The target was the flagellar assembly protein FliW from Dethiosulfovibrio.

Target sequence: MKKLSSSKVKDVSYDESDVFSFPKGIPGFEHLREWLIVGDEDSPVKWLHSVEEDVALPIAHPRTFFGNYDAKISKAALTDLKTENEEDLTVVVVLSIAGGDIKHSTVNLKAPILINSDKRLGMQIIALNENYDVRHPLFPSSSQDSGSD

Starting binder sequence: GRPLTEDEEIEALAYYLKQGMTLKQIAELSESDPEEPKSYKFAPKPEIVVDRDLKKSGLSKKTGIRVEN

Predicted starting complex, target first:
Amino acid sequence: MKKLSSSKVKDVSYDESDVFSFPKGIPGFEHLREWLIVGDEDSPVKWLHSVEEDVALPIAHPRTFFGNYDAKISKAALTDLKTENEEDLTVVVVLSIAGGDIKHSTVNLKAPILINSDKRLGMQIIALNENYDVRHPLFPSSSQDSGSD
Amino acid sequence: GRPLTEDEEIEALAYYLKQGMTLKQIAELSESDPEEPKSYKFAPKPEIVVDRDLKKSGLSKKTGIRVEN
């Protein structure tokens, strides 16, 4: 058992079998290849936490917020994640939470993270959907009604 | 009444979503009187665990991905 070094969470122990490998890294953190997912039991929002540094990304399944989210991915992504079936994968998206002003938080719908729990592999990919944004507003804006389109 | 840090906002978001609140309700709660800080500041700290099987966790939902040909 190892202890996770973290400013986000206290007293977390893990085993090497808990670790997800990101062989190509995560863009912006390409040197960090070994990650855990930690959080409250059953919570829809978790930390994707490096085991190598005190770096963590808040993540959630995109359908927690957007019931019709449906990322289009290549067959190459399945091969990289060592599966032939997308049902073996979990999709998560990274949240950007605005401290002191949560209503301006965003979610990266364009670059989901795909995780194969059985193989302990993860990869951030660019979804092929033309209309997904990297900084999609997480909260609806009542003052800026987006009906102008 | 001080602004919450990013980490405190994330923890509050996780807690209230787990309780079944909508994003609209959470936004309204975040706009509550800053002189009444108890509701956001006093979200209980949860027990933190390692997620080993994502198919059995709070991240488990129907596949939100499809494969192109």

All structures and outcomes described here were predicted by a model, and none was measured in an experiment.

## Design 1: A14L/L54S/L59F

The mutations A14L/L54S/L59F greatly reduced predicted binding, and the starting binder remained the parent sequence. In the binder's long loop, Leu54 had rested against target Ile37, Thr90 and Ile115; serine formed hydrogen bonds to Thr90 and Ser117 but left both isoleucines. Binder positions 14 and 59 kept their partners. Lost nonpolar contact at 54 was therefore a plausible cause, though that mutation was not tested alone.

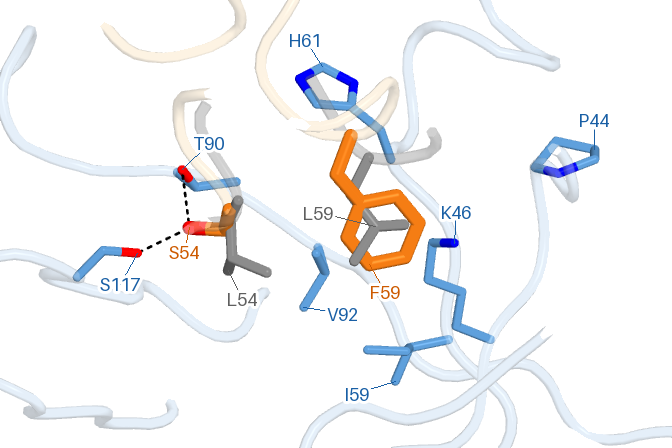
L59F and L54S are shown near target Lys46, Thr90, Val92 and Ser117, with old side chains in gray, new ones in orange and target residues in blue. Only one of the repeated predictions is pictured each time, with dashes for its possible hydrogen bonds; the text goes by what most predictions agree on, which may be fewer bonds.

## Design 2: E9N

E9N improved predicted binding and became part of the parent sequence. Glu9, in the binder's first helix, had lain against target Ile97, Gly99 and Ile102 and hydrogen-bonded to the backbone of Gly100. Asparagine kept the Ile102 and Gly100 interactions and added a bond to the backbone of target Ala98. A shorter polar side chain may have fitted this glycine-rich loop more comfortably.

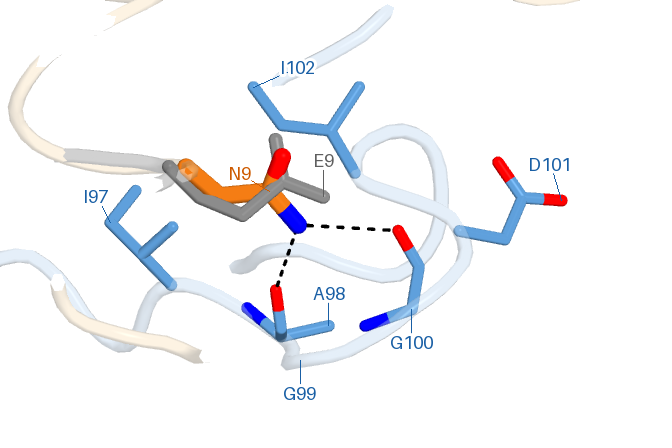
E9N is shown beside the target loop from Ile97 to Ile102.

## Design 3: L17I/L23E/D51E

With L17I/L23E/D51E, the design was far less likely to bind, by the model, and was discarded. Leu23, in the binder's second helix, had nestled among target Phe65, Leu138 and Phe139, whereas glutamate only grazed the region around Phe139. Binder Ile17 and Glu51 preserved their predecessors' contacts. The likeliest explanation was the charge at 23, since a carboxylate is costly to bury among nonpolar groups.

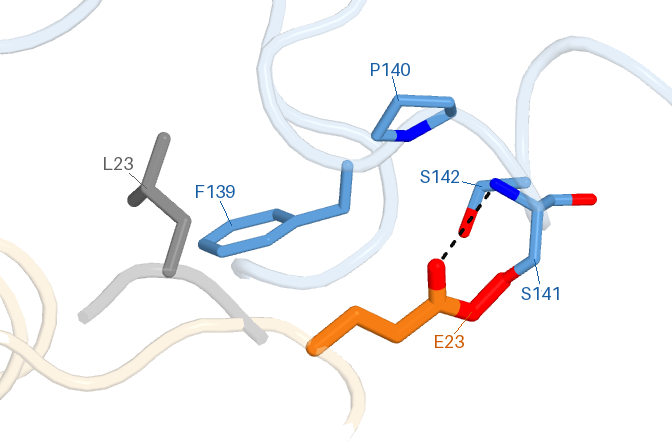
L23E is shown near target Phe139, Pro140 and Ser142, with the old binder superimposed on the new pose.

## Design 4: P37Y/D51I/T63E

Predicted binding improved with P37Y/D51I/T63E, and all three mutations were carried forward. At binder loop position 51, isoleucine replaced a salt bridge to target Lys46 with packing against that lysine, while retaining the backbone hydrogen bond to target Ile37. Binder Tyr37 brushed target Ile102, where proline had made no lasting contact, and binder Glu63 kept a backbone bond to target His61. Nonpolar packing at 51 may have helped, but the contributions could not be separated.

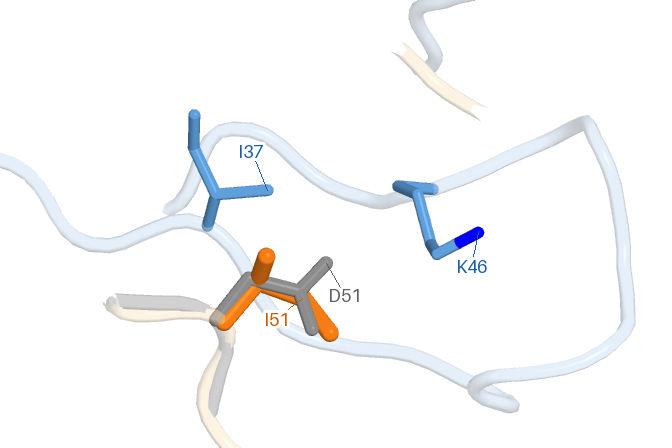
D51I is shown with target Ile37 and Lys46.

## Design 5: E47K

E47K left predicted binding essentially unchanged and was not kept. Glutamate and lysine at this binder loop position both merely skimmed target Gly39, Asp40 and Glu41. Opposite charges attract, but the side chain was probably too loosely engaged for the reversal to matter.

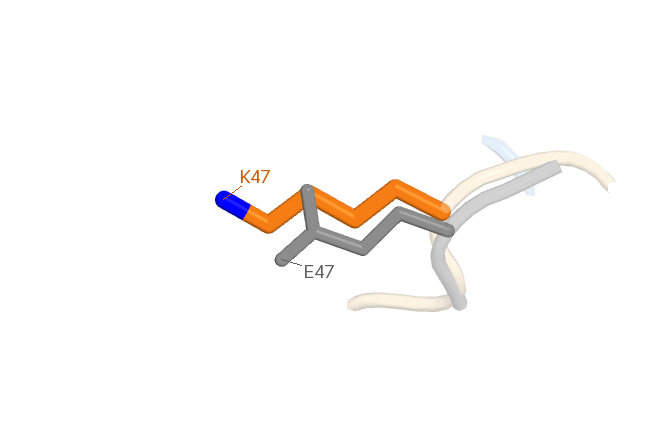
E47K is shown with no target residue near enough to draw.

## Design 6: E68Y

The E68Y design was about as likely to bind as the parent sequence, by the model, and was set aside. Near the binder's C terminus, tyrosine retained the contacts with target Lys72 and Leu128 and the backbone pairing with Ile73, but lost those with Ser74 and Lys75. The backbone may have mattered more here than the side chain.

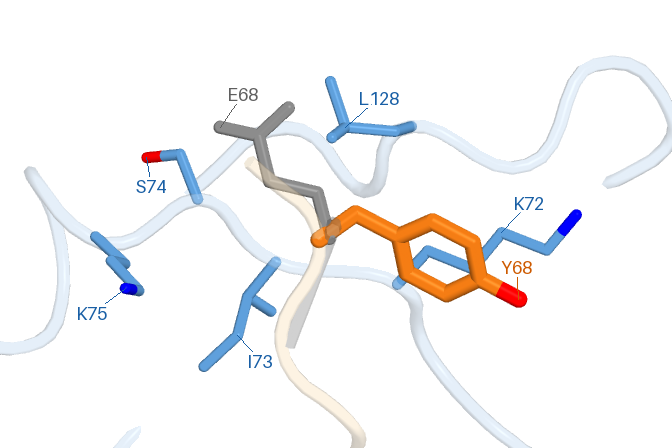
E68Y is shown with target Lys72 through Lys75 and Leu128.

## Design 7: K24E/S57T/L59F

K24E/S57T/L59F made no appreciable difference to predicted binding, so the parent sequence stood. Binder Phe59 stayed on target Ala60 and Val92 and exchanged Lys46 for His61 and Thr90. Binder Glu24 settled against target Pro140, while position 57 still had no stable partner. This tolerance of L59F suggested that the loss in design 1 came from its other mutations.

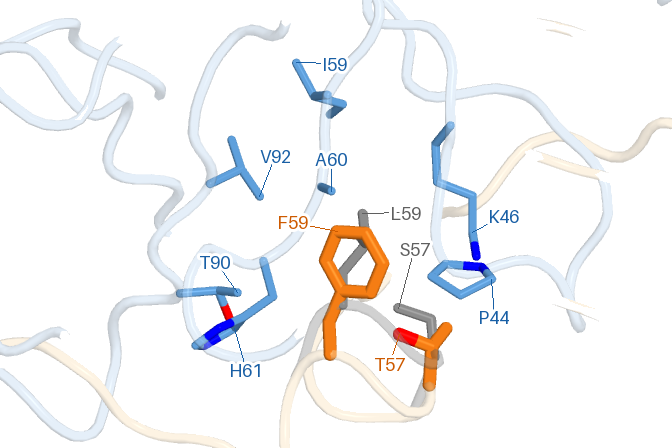
L59F and S57T are shown near target Lys46, Ala60, His61, Thr90 and Val92.

## Design 8: L59Y/E63T/V67I

Predicted binding was about the same after L59Y/E63T/V67I, and none was retained. Binder Tyr59 hydrogen-bonded to the backbone of target Pro44, and binder Ile67 added target Ile73 to valine's contacts, but binder Thr63 lost the backbone bond to target His61. Unless these effects offset one another, the reversion at 63 implied that T63E had contributed little to design 4.

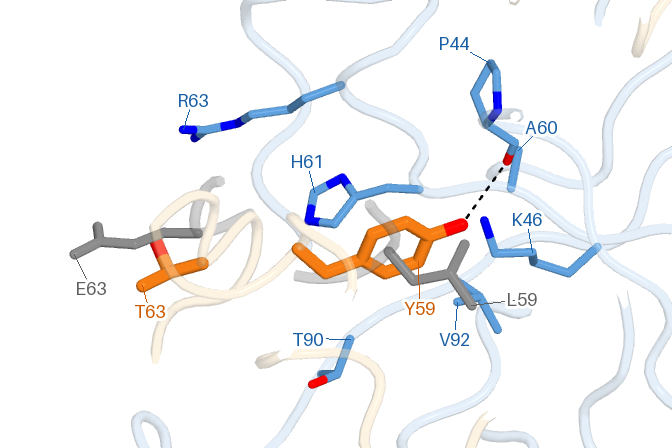
L59Y and E63T are shown near target Pro44, His61, Thr90 and Val92.

## Design 9: L17Q/P46L/R52K

L17Q/P46L/R52K left predicted binding effectively unchanged and was not adopted. Binder Gln17 still lay against target Pro44 and Phe65, and binder Leu46 against target Asp40. In the binder loop, Lys52 gave up arginine's hydrogen bond to target Ser17 but preserved the salt bridge to Asp18, suggesting that either cation could serve.

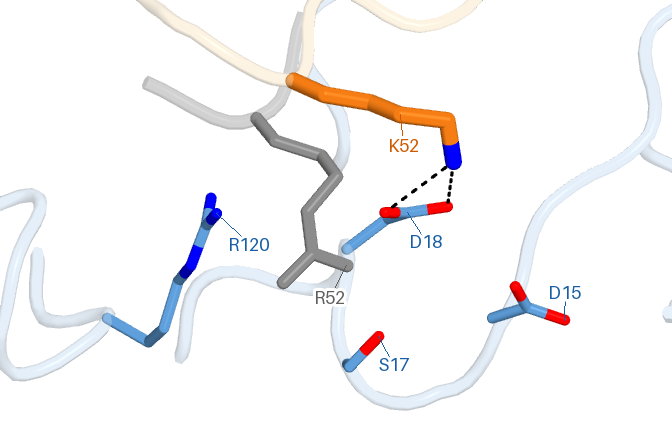
R52K is shown with target Asp15, Ser17, Asp18 and Arg120.

## Design 10: L59D

By the model, L59D made binding neither more nor less likely, and leucine was kept. Binder Leu59 had touched target Lys46, Ala60 and Val92, whereas aspartate made no persistent contact. That this packing could vanish without a clear penalty suggested it was worth less than it appeared.

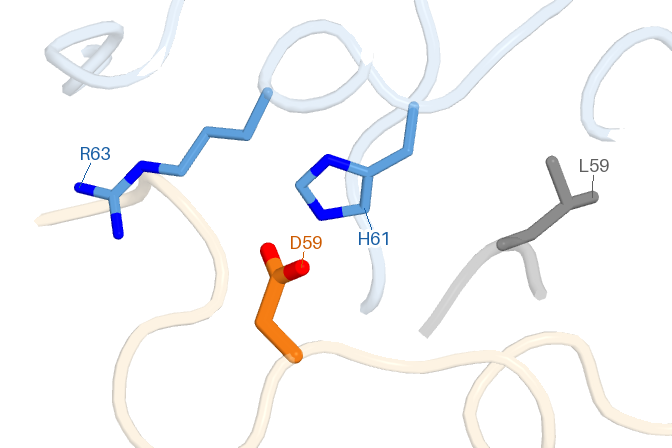
L59D is shown near target His61 and Arg63, with the old binder overlaid on the new pose.

## Design 11: N9D/S30N/K62M

Predicted binding held steady with N9D/S30N/K62M, and the parent sequence was retained. Binder Asp9 kept the hydrogen bond to target Gly100 but lost that to Ala98. Binder Asn30 and Met62 gained packing against target Ile102 and His61, respectively. Barring compensation from these, the earlier benefit at position 9 may have owed more to shortening the side chain than to removing its charge.

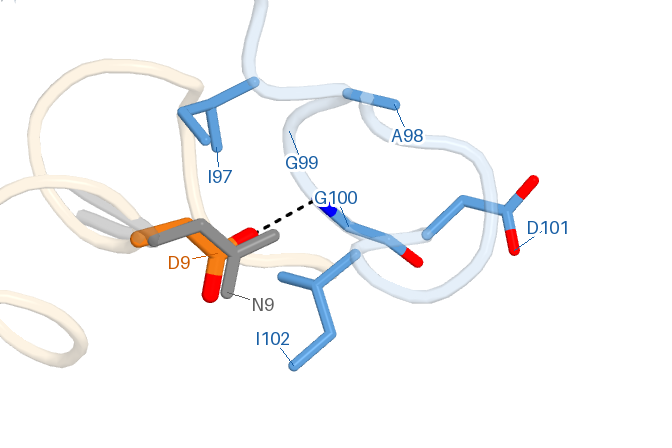
N9D is shown beside target Ala98, Gly100 and Ile102.

## Design 12: A27L

A27L had no clear effect on predicted binding and was dropped. In the binder's second helix, leucine added target Ile102 to alanine's contacts with Lys103 and Phe139. The neighbouring binder residue Ile26 lost touch with target Phe139, however, so the extra bulk may simply have redistributed the packing.

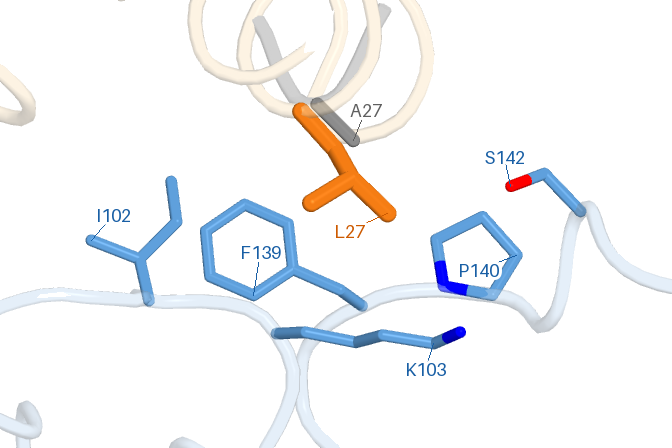
A27L is shown with target Ile102, Lys103 and Phe139.

## Design 13: D7N/A27F/V50W

D7N/A27F/V50W reduced predicted binding and was not carried forward. Neutral Asn7, in the binder's first helix, lost aspartate's salt bridge to target Lys8. Both aromatic residues extended their reach, binder Phe27 to target Ile102 and Ser142, and binder Trp50 to target Ser13 and Tyr14. Nearby, though, binder Ile26 and Arg52 lost packing against target Phe139 and Asp18, respectively. The missing ion pair, crowding, or both could have been responsible.

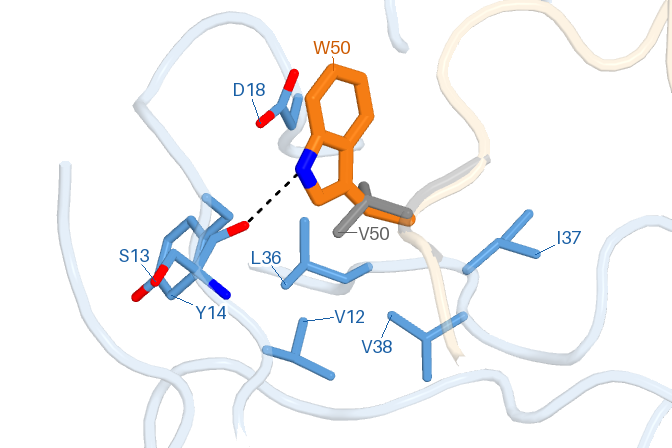
V50W is shown near target Ser13, Tyr14, Asp18 and Val38.

## Design 14: I10T/L17I/E47T

After I10T/L17I/E47T, predicted binding was much as before, and the parent sequence stayed in place. Thr10, in the binder's first helix, held on to target Trp47 and Pro58 but no longer reached Ile97. Binder Ile17 kept leucine's partners, and binder Thr47 gained a backbone hydrogen bond with target Glu41. Small losses and gains may have balanced.

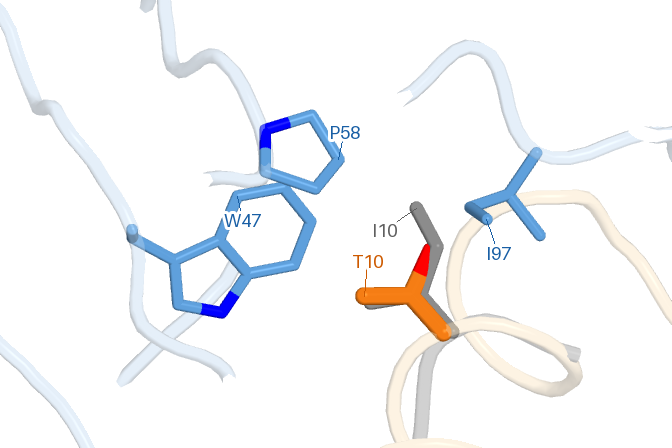
I10T is shown with target Trp47, Pro58 and Ile97.

## Design 15: P3V

P3V did not noticeably alter predicted binding and was not kept. Both proline and valine, close to the binder's N terminus, made only glancing contact with target Gly100, consistent with a position at the margin of the interface.

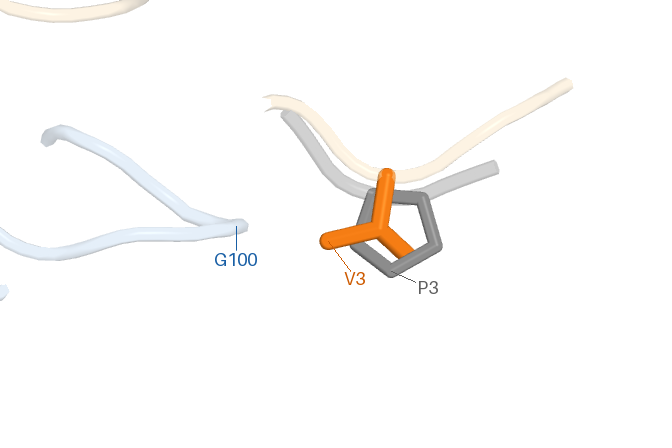
P3V is shown beside target Gly100.

## Design 16: T5I/V49A/I65V

The T5I/V49A/I65V design was less likely to bind, by the model, and was discarded. Ile65, in the binder's strand, had reached target Glu86, Leu89 and Val91; the shorter valine lost these and met Asp70 and Ile73 instead. Binder Ala49 kept its backbone bond to target Gly39 but lost Glu41. Binder Ile5 leaned on target Gly99, while binder Leu4 lost its bond to target Gly100. Poorer filling at 65 was a reasonable explanation, but not the only one.

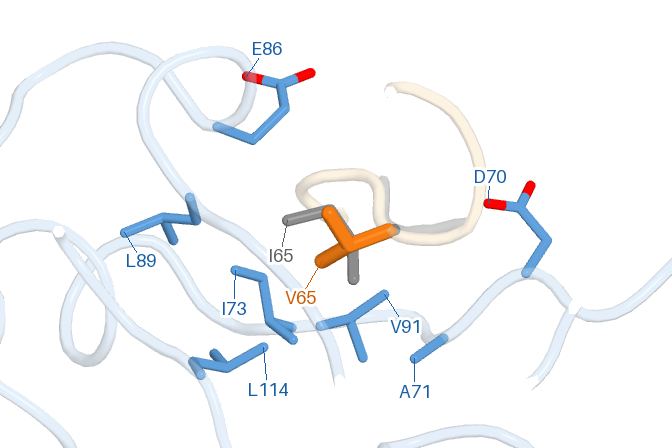
I65V is shown among target Asp70, Ile73, Glu86, Leu89 and Val91.

## Design 17: L4M/E6A/L59K

L4M/E6A/L59K left predicted binding about level, and the parent sequence was kept. Binder Met4 preserved the backbone bond to target Gly100, and position 6 remained peripheral. Binder Lys59, like aspartate before it, shed leucine's contacts, further evidence that this position contributed little.

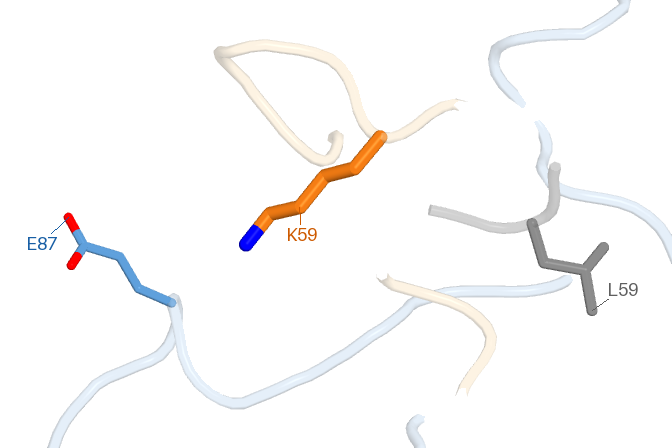
L59K is shown near target Glu87, with the old binder superimposed on the new pose.

## Design 18: I10T/S30E/K55E

I10T/S30E/K55E improved predicted binding and gave the new parent sequence. Binder Thr10 again kept target Trp47 and Pro58 and lost Ile97. Binder Glu30 pressed against target Ile102, which serine had only brushed, but lay near the like charge of Asp101. At binder position 55, lysine had hovered by target Glu87, Asp88 and Asp118, whereas glutamate had no stable contact.

These local changes did not readily explain the gain. The adjoining binder loop also had new partners, with Lys61 and Lys62 forming salt bridges to target Asp118 and Glu87, respectively. That rearrangement may have helped, but could not be assigned to one mutation.

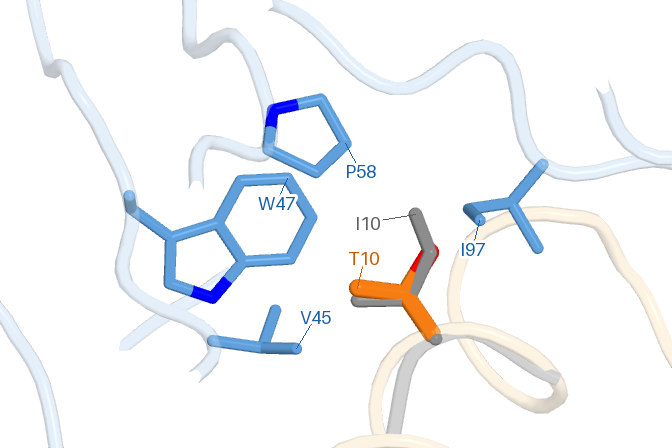
I10T is shown with target Val45, Trp47, Pro58 and Ile97.

## Design 19: D7T/L54V/V67F

Predicted binding was reduced by D7T/L54V/V67F, and the mutations were not retained. Binder Thr7 lost the salt bridge to target Lys8. Binder Val54 left target Ile37 while gaining Phe20 and Ile115, and binder Phe67 added target Ile73, Leu89 and Leu114. The losses at 7 and 54 echoed designs 13 and 1, and either may have outweighed the added packing, although excess bulk at 67 could not be excluded.

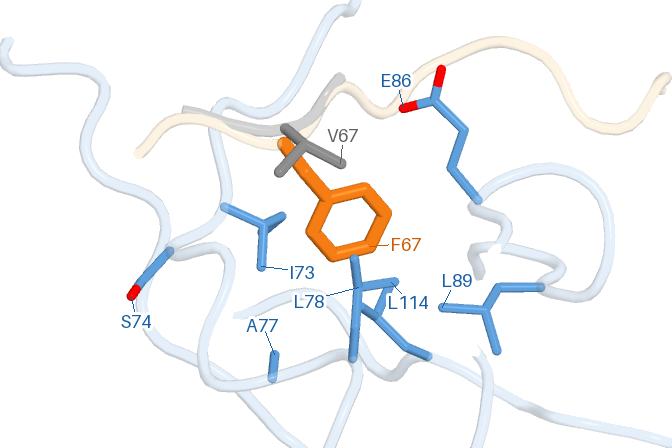
V67F is shown among target Ile73, Leu78, Glu86, Leu89 and Leu114.

## The resulting binder

Design 18 was the best overall. It carried E9N/I10T/S30E/P37Y/D51I/K55E/T63E and was far more likely to bind than the starting sequence, by the model, with a confidently predicted interface.

Final binder sequence: GRPLTEDENTEALAYYLKQGMTLKQIAELEESDPEEYKSYKFAPKPEIVVIRDLEKSGLSKKEGIRVEN

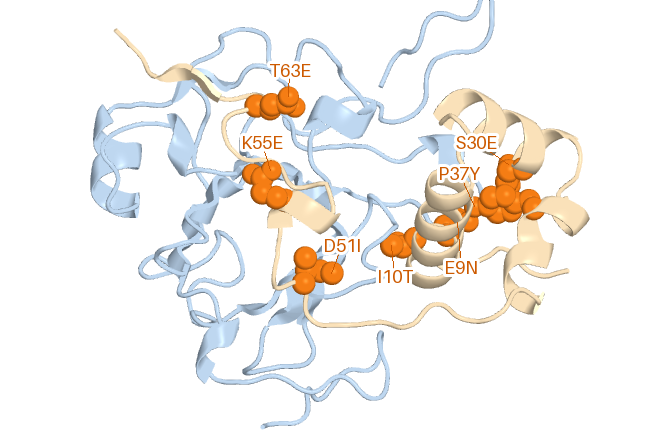
The final complex is shown with the target in pale blue, the binder in pale orange and the side chains that differ from the start as orange spheres.

The predictions favored a binder that combined helical packing with extended backbone pairing. In the helices, they favored a short polar residue at binder position 9 against the target's Ala98 to Ile102 loop, the only gain traced to a single mutation. They also appeared to favor a nonpolar residue at 23 for target Phe65, Leu138 and Phe139, and aspartate at 7 opposite target Lys8.

Along the loop, binder positions 49 and 51 paired with the backbone of target Gly39 and Ile37. The preferred designs had isoleucine at 51, a cation at 52 for target Asp18, and leucine at 54 against target Ile37. Binder positions 64, 66 and 68 paired with the target strand at Ala71 and Ile73, with isoleucine at 65 and valine or isoleucine at 67 supplying the packing.

Predicted binding fell in designs that placed a charge at 23, neutralized 7, shortened 54 or 65, or put large aromatic residues at 27, 50 or 67, although each of these changes came with other mutations. Binder positions 3, 47, 59 and 68 tolerated substitution. Extra contacts alone were a poor guide, and the predictions favored preserving the established nonpolar patches and ion pairs over adding bulk.